Student: How does a binder grip a surface where an exposed tryptophan and a few leucines lie among lysines and acidic side chains?

Tutor: It has to cover the greasy patches while accommodating the charges around them. That is the problem on this DNA methylase from Bacteroidota. All structures and outcomes here come from a prediction model, and real binding may differ.

Student: The target sequence is: MKEILTQINGIPIHKNFVENLPYNPKLKALLNEKRKAGILSEVIFWKQVRAKSFHHIDFDRQRIIGNYIVDFYVKKLGLIVEIDGWSHDLKKDYDELRQKYLESLGLKIFRVTDFDVKNNLSVVMKDLENFVVENYGC

The starting binder, an 87-residue minibinder with two helices, is: MSISSSASRRRYRRLKRRRRIIVERIIMLHKLLMRVIAAAAAIPGDDEAAKKLSKILAKRIKAIAKIIVKLEAEARRVQDEIRRLEQ

The two are predicted to dock like this:
Amino acid sequence: MKEILTQINGIPIHKNFVENLPYNPKLKALLNEKRKAGILSEVIFWKQVRAKSFHHIDFDRQRIIGNYIVDFYVKKLGLIVEIDGWSHDLKKDYDELRQKYLESLGLKIFRVTDFDVKNNLSVVMKDLENFVVENYGC
Amino acid sequence: MSISSSASRRRYRRLKRRRRIIVERIIMLHKLLMRVIAAAAAIPGDDEAAKKLSKILAKRIKAIAKIIVKLEAEARRVQDEIRRLEQ
């Protein structure tokens, strides 16, 4: 029986830890450069989830998993949030390899666009609620 | 409609080509970055020559990372402009 993490709109949300995630420390240099960039959509999204302000769920910003850096990670759900800054069609092969790898570890990916975070934030946050309920709700 | 004039359509096509070129460069640099990281991990031993080479590769990793982040910022700016023309 899975432990309960929180509730969203009255629906209990199960924990889903993914243990023993791979970690390549040589990516710290890239991680540091990405943090220095101060990407606006990531700052906007962070303000919505920091300090457990999204349904008491704890988000980590910019986590190294294997040979990839993900934008946000929820350890207690094994959930990745990705903010796409340009067209998926232009990087389809790269995104497919990345997604297959991360999913093979048992992780789930919620993907939104940089444009939507900046211009449709309330819709983004509602979509995230629905995604969490659909994938982790009881 | 912002793509209705021939000048606007030419600008739109140029922006999409520029975005494609920038994205292709970002992908190539990620592949290069992973190769340099693998080389750094494969350095045999911990003597002074190995430490010196490790520092050289660490500087190269940081330099590539800086270029990736700059190109990602440019790709976002170009994407934003394309989106404005599509509205």

Each step mutates the parent, the best binder so far. Binder Ile26, on helix 1, and Gln79, on helix 2, both touch target Trp86. Do I26N and Q79M reduce affinity?

Tutor: No, predicted affinity seems steady. Both new side chains still meet Trp86, so these positions appear to allow some change in polarity. The starting design remains the parent.

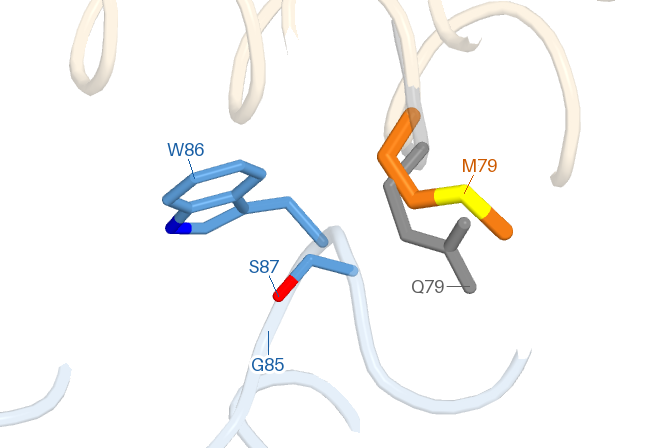
Q79M near target Gly85, Trp86 and Ser87, with the old side chain gray, the new one orange and target residues blue. Only one of the repeated predictions is pictured each time, with dashes for its possible hydrogen bonds; the text goes by what most predictions agree on, which may be fewer bonds.

Student: Binder Arg76 lies against target Ile39, Gly85 and Trp86, and Arg83 against Phe115. What do R76Q and R83E do to affinity?

Tutor: They reduce it sharply in the model. Gln76 hydrogen-bonds to Trp86 but leaves Ile39 and Gly85, and Glu83 finds no stable partner. Arginine's reach may matter.

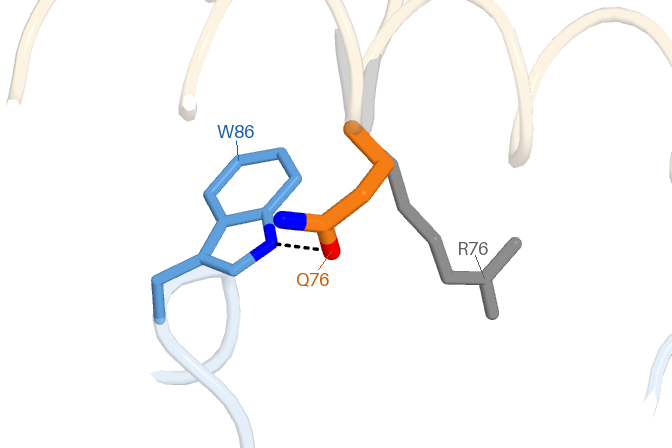
R76Q near target Trp86, with the old binder laid onto the new pose.

Student: Binder Val23 touches target Trp86 and Leu90, while Glu72 touches Trp86 and forms a salt bridge with Lys34. Do V23I and E72G weaken binding?

Tutor: Yes, greatly, by prediction, and no reliable pose emerges. Glycine cannot make that salt bridge and tends to destabilize helices, though the bulkier isoleucine could contribute.

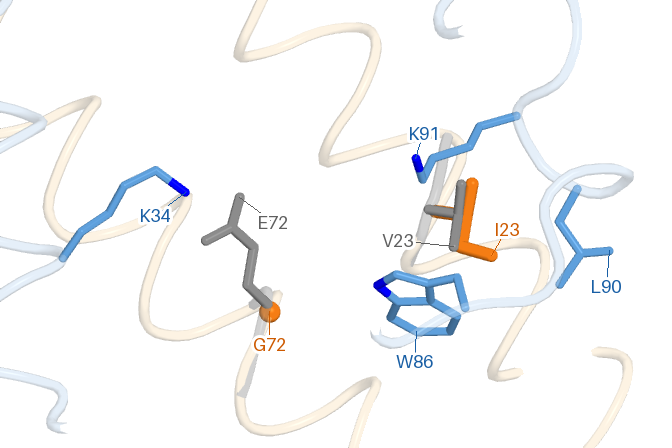
V23I and E72G near target Lys34, Trp86, Leu90 and Lys91.

Student: Binder His30 grazes target Leu30 and Tyr94, and Lys62 sits near the like-charged Lys36. Would H30V and K62H make it bind differently from the parent?

Tutor: Yes, far more weakly, the model suggests. It cannot place the binder with confidence, and the parent's contacts don't explain why.

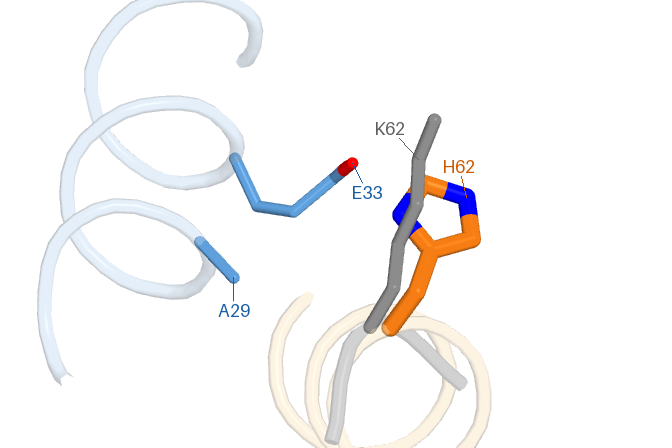
K62H near target Ala29 and Glu33, with the variant laid onto the earlier pose.

Student: Binder Arg76 spans target Ile39, Gly85 and Trp86, and the terminal Gln87 brushes Phe115. Is binding better or worse after R76M and Q87L?

Tutor: Much worse, as predicted. Leu87 settles against Phe115, while Met76 keeps Ile39 and Gly85 but loses Trp86. Length without arginine's flat, charged tip may be insufficient.

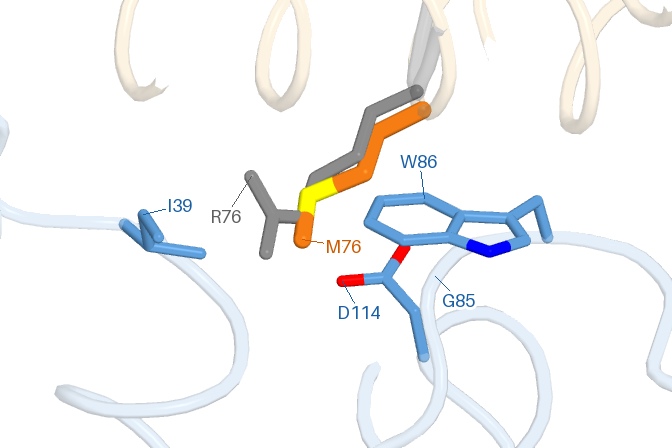
R76M near target Ile39, Gly85, Trp86 and Asp114.

Student: On helix 1, Arg20 rests on target Leu90 and Ile26 on Trp86. Do R20I and I26A reduce affinity?

Tutor: Yes, computed affinity drops steeply. Both contacts persist, though binder Ile37 loses target Leu27. Perhaps the shorter side chains cover less surface.

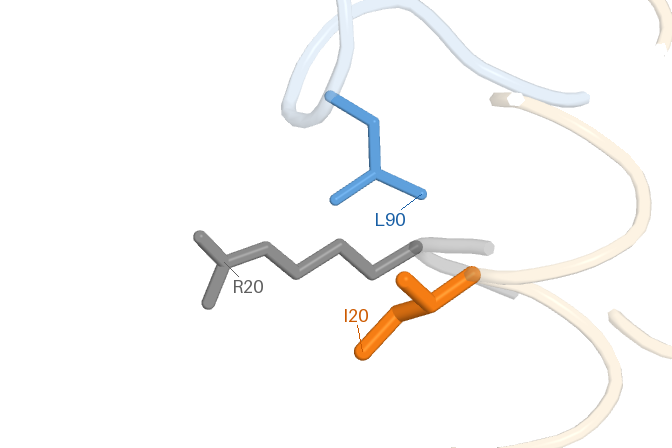
R20I beside target Leu90.

Student: Binder Val23 and Ile26 share target Trp86, and Val23 also meets Leu90. What do V23G and I26L do to affinity?

Tutor: They are predicted to reduce it. Leu26 holds Trp86, but Gly23 hardly reaches it, and binder Arg20, Leu33 and Glu72 lose contacts. Removing valine's side chain probably leaves a gap.

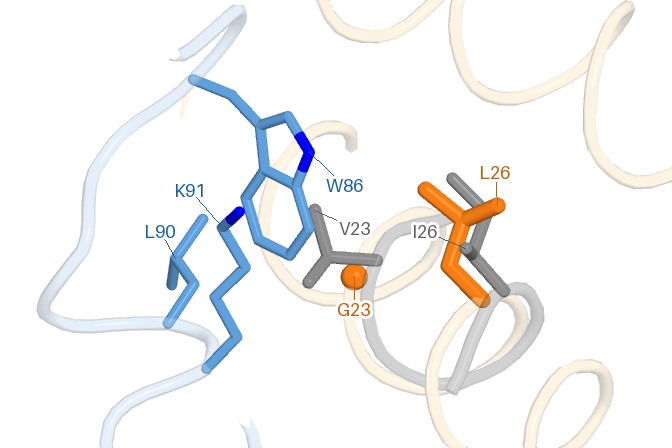
V23G and I26L near target Trp86, Leu90 and Lys91.

Student: Binder Glu72 pairs with target Lys34 beside Trp86, and Arg83 touches Phe115. Do E72I and R83M weaken binding?

Tutor: Yes, severely in the model, although binder Arg76 gains hydrogen bonds. Ile72 and Met83 keep the aromatic contacts, but the salt bridge goes. As with glycine at 72, the missing acid is a plausible cause.

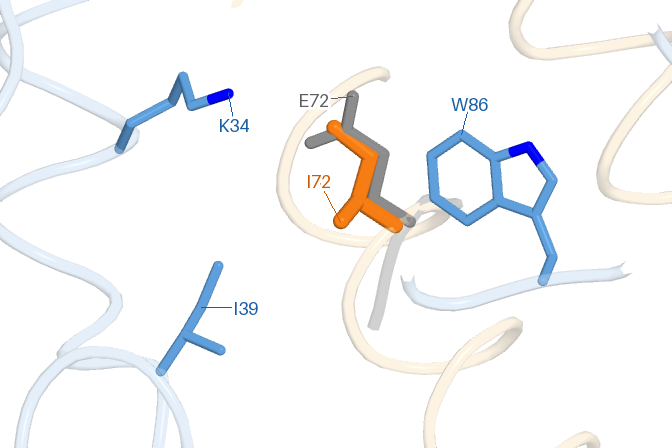
E72I near target Lys34, Ile39 and Trp86.

Student: Binder Ile26 touches target Trp86, and binder Leu33 touches target Leu30. Would I26P and L33F change binding?

Tutor: Yes, it is expected to be far weaker. The binder docks differently, with Pro26 skimming Ile39 and Phe33 lacking a lasting contact. Proline cannot donate a backbone hydrogen bond, so it may distort helix 1.

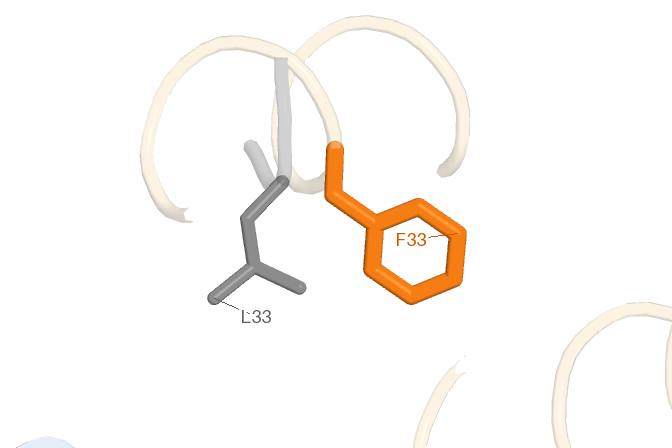
L33F, with the old binder laid onto the new pose and no target residue close enough to draw.

Student: On helix 2, Val69 lies against target Glu33 and Lys34, and Gln79 against Trp86. Better or worse after V69L and Q79F?

Tutor: Far worse, the prediction says, with no trustworthy pose. Both side chains grow, so crowding is possible, but I can't say at which position.

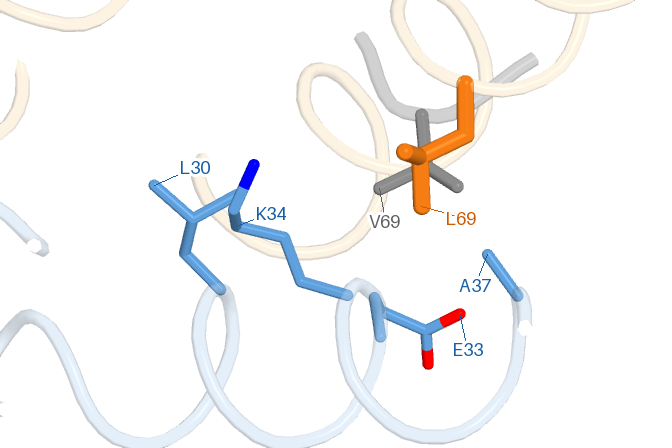
V69L near target Leu30, Glu33, Lys34 and Ala37.

Student: Binder Leu33 meets target Leu30, and binder Ile37 meets Lys26 and Leu27. Do L33H and I37F reduce affinity?

Tutor: Yes, predicted affinity falls a long way. The pose shifts, Phe37 reaches target Leu27, Leu30 and Ile69, and His33 holds nothing steadily. Binder Ala65 also loses its contacts, so the rings may be displacing the helices.

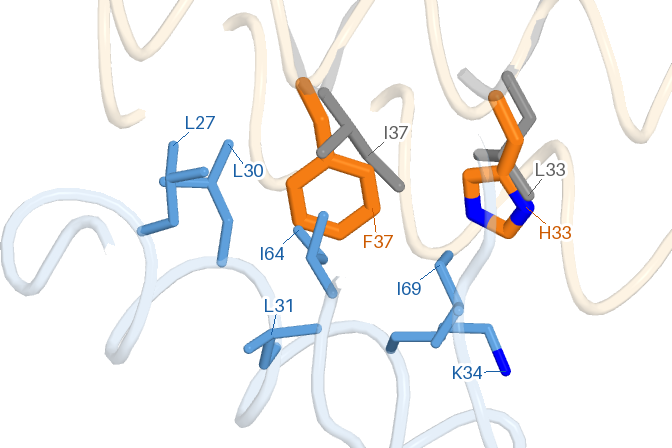
I37F and L33H near target Leu27, Leu30, Leu31, Lys34, Ile64 and Ile69, with the old binder laid onto the new pose.

Student: At the site's edges, binder Arg19 touches target Leu90, and Arg83 touches Phe115. What do R19Y and R83A do to affinity?

Tutor: They lower it in the model. Ala83 still meets Phe115, and Tyr19 adds Trp86 and a hydrogen bond to the Ser87 backbone. However, binder Ala75 loses Trp86, so the gains may cost packing elsewhere.

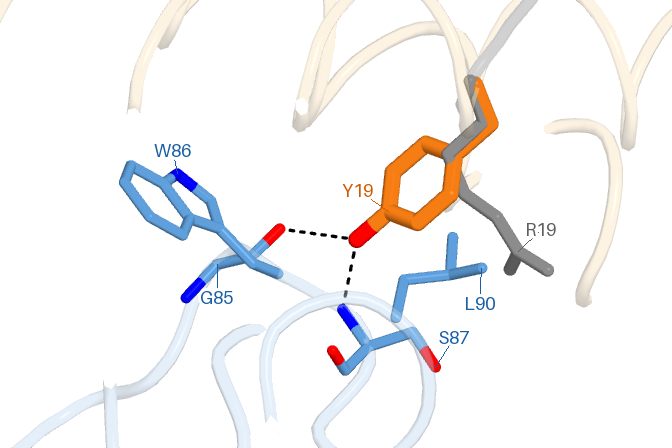
R19Y near target Gly85, Trp86, Ser87 and Leu90.

Student: Binder Ala40 just reaches target Lys26, and Ala65 lies against Leu30 and Glu33. Do A40S and A65S weaken binding?

Tutor: No, they are predicted to strengthen it, and this becomes the parent. Ser40 now leans on Lys26, and Ser65 hydrogen-bonds to the Leu30 backbone. Serine probably suits this close fit by adding a hydroxyl with little bulk, though either mutation could be responsible.

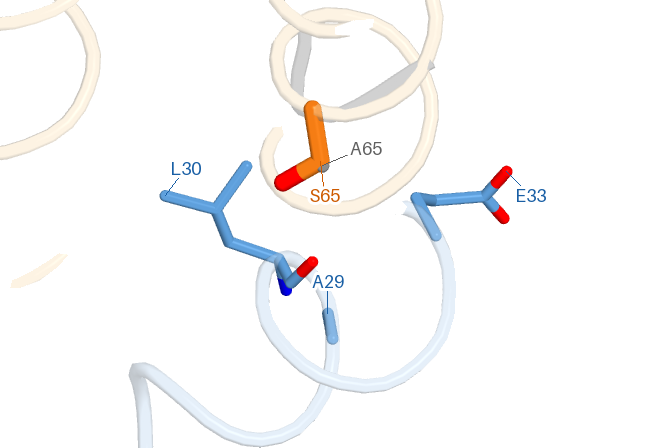
A65S near target Ala29, Leu30 and Glu33.

Student: Binder Arg19 now touches target Ser87 and Leu90, and Lys66 touches Glu33. Would R19E and K66Q bind differently from this parent?

Tutor: Yes, more weakly, by prediction. Glu19 hydrogen-bonds to Ser87, and Gln66 still meets Glu33. Losing a positive charge beside that acid might hurt, but the contacts don't settle it.

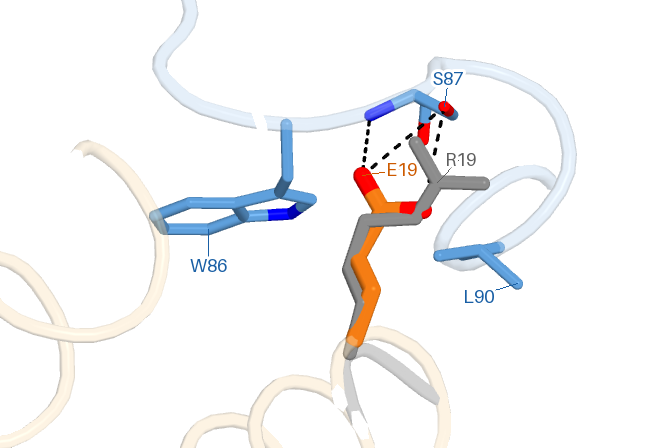
R19E near target Trp86, Ser87 and Leu90.

Student: Binder Ala75 and Arg76 both touch target Trp86, with the arginine also covering Ile39 and Gly85. Better or worse after A75S and R76K?

Tutor: Much worse in the model. Lys76 keeps Ile39 and gains a salt bridge to Asp114, but binder positions 72, 75 and 76 all lose Trp86. Charge apparently cannot replace that packing.

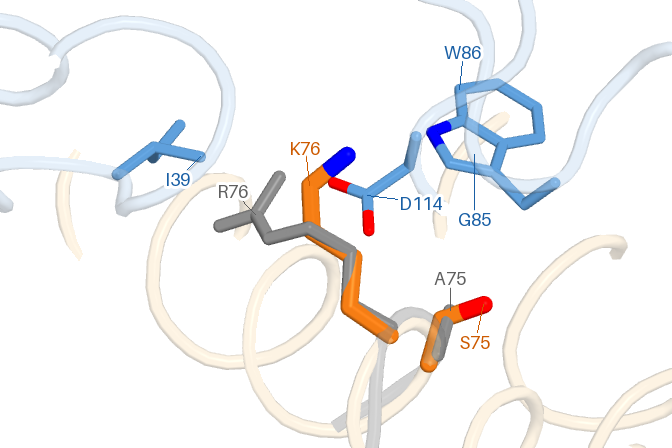
R76K and A75S near target Ile39, Gly85, Trp86 and Asp114.

Student: Binder Ala41 is only lightly in contact with target Lys26, and Arg83 rests on Phe115. Do A41N and R83T reduce affinity?

Tutor: No, predicted affinity increases, so both join the serines in the parent. Asn41 hydrogen-bonds to Lys26, Thr83 keeps Phe115, and binder Gln79 gains a hydrogen bond to the Ser87 backbone. An amide oxygen suits a lysine, but the mutations' effects can't be separated.

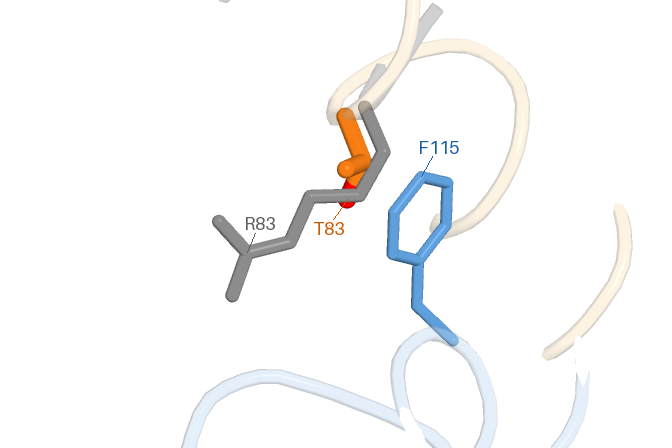
R83T beside target Phe115.

Student: Binder Arg19 touches target Leu90, while binder Leu33 now only skims Leu27 and Leu30. What do R19Y and L33I do to affinity?

Tutor: The model has them reducing it. Ile33 remains marginal, and Tyr19 again reaches Trp86 and Ser87, while binder Arg76 loses Trp86 and Gln79 its hydrogen bond. Tyrosine may be competing with helix 2 for this loop.

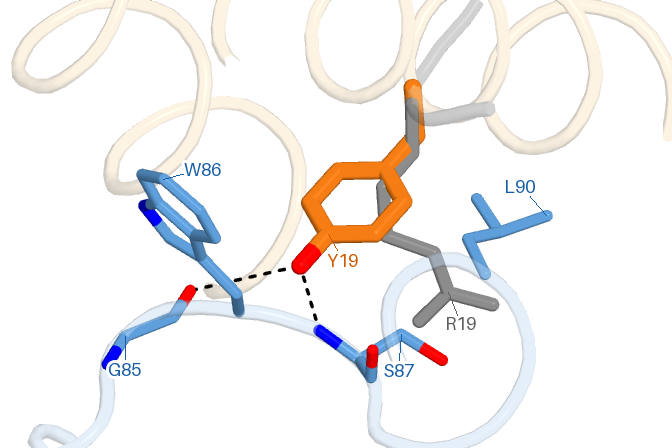
R19Y near target Gly85, Trp86, Ser87 and Leu90.

Student: Binder Val69 touches target Glu33 and Lys34, while Gln79 touches Gly85 and Trp86 and bonds to Ser87. Do V69H and Q79Y weaken binding?

Tutor: Yes, a large loss is predicted. His69 hydrogen-bonds to the Glu33 backbone but leaves Lys34, and Tyr79 lacks the Ser87 bond. Once more, enlarging both positions seems to spoil the fit.

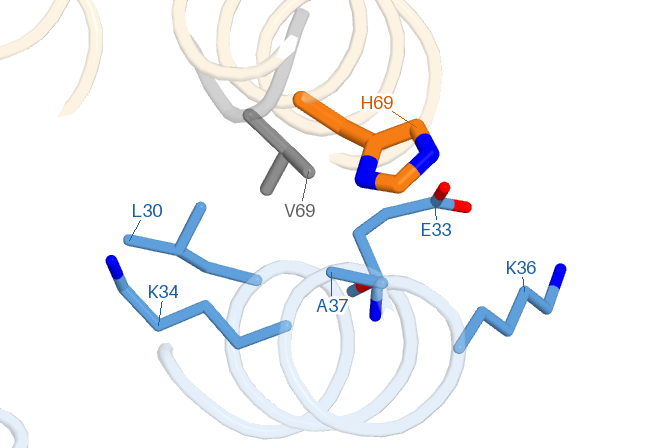
V69H near target Leu30, Glu33, Lys34, Lys36 and Ala37.

Student: Binder Val23 touches target Trp86, Leu90 and Lys91, and Ala75 touches Trp86. Would V23P and A75L make it bind differently?

Tutor: Yes, more weakly in the model. Pro23 loses Leu90, and although Leu75 meets Trp86, binder Glu72 and Arg76 no longer do. Leucine may crowd them out, or proline may bend helix 1.

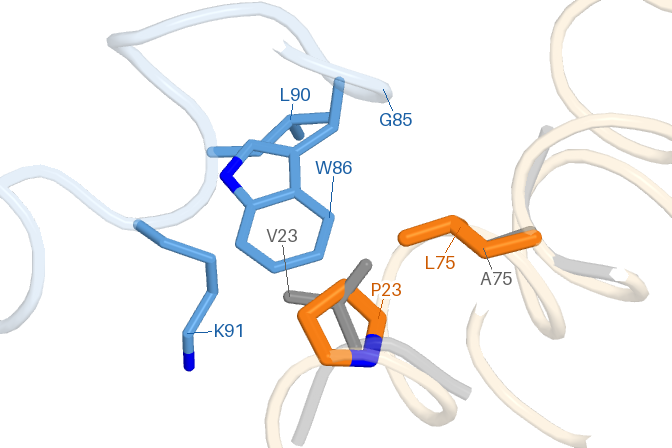
V23P and A75L near target Gly85, Trp86, Leu90 and Lys91.

Student: Which design is best overall?

Tutor: The one carrying A40S, A41N, A65S and R83T. It is predicted to bind far better than the start, with a confidently modelled interface.

Its sequence is: MSISSSASRRRYRRLKRRRRIIVERIIMLHKLLMRVIAASNAIPGDDEAAKKLSKILAKRIKAISKIIVKLEAEARRVQDEITRLEQ

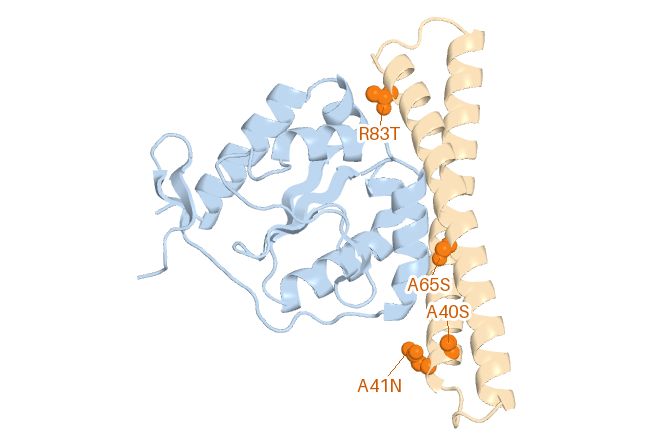
The final complex, with the target pale blue, the binder pale orange and side chains that differ from the start as orange spheres.

Student: So what does this target want from a binder?

Tutor: The predictions favor a close enclosure of target Trp86, with compact nonpolar binder residues at 23 and 75, the long Arg76, and Glu72, which also pairs with target Lys34. Binder positions 26 and 79 complete it and seem more tolerant.

Along the target's helix, they favor aliphatic side chains at binder positions 37 and 69, small polar ones at 40 and 41 for Lys26, and serine at 65 for the Leu30 backbone. Threonine at 83 appears sufficient for target Phe115.

Mutations came in pairs, so individual blame is uncertain. Still, the predictions disfavor glycine or proline within the helices, replacing Glu72 or Arg76, rings at binder positions 19, 33, 37, 69 or 79, and new contacts gained at the expense of packing around Trp86.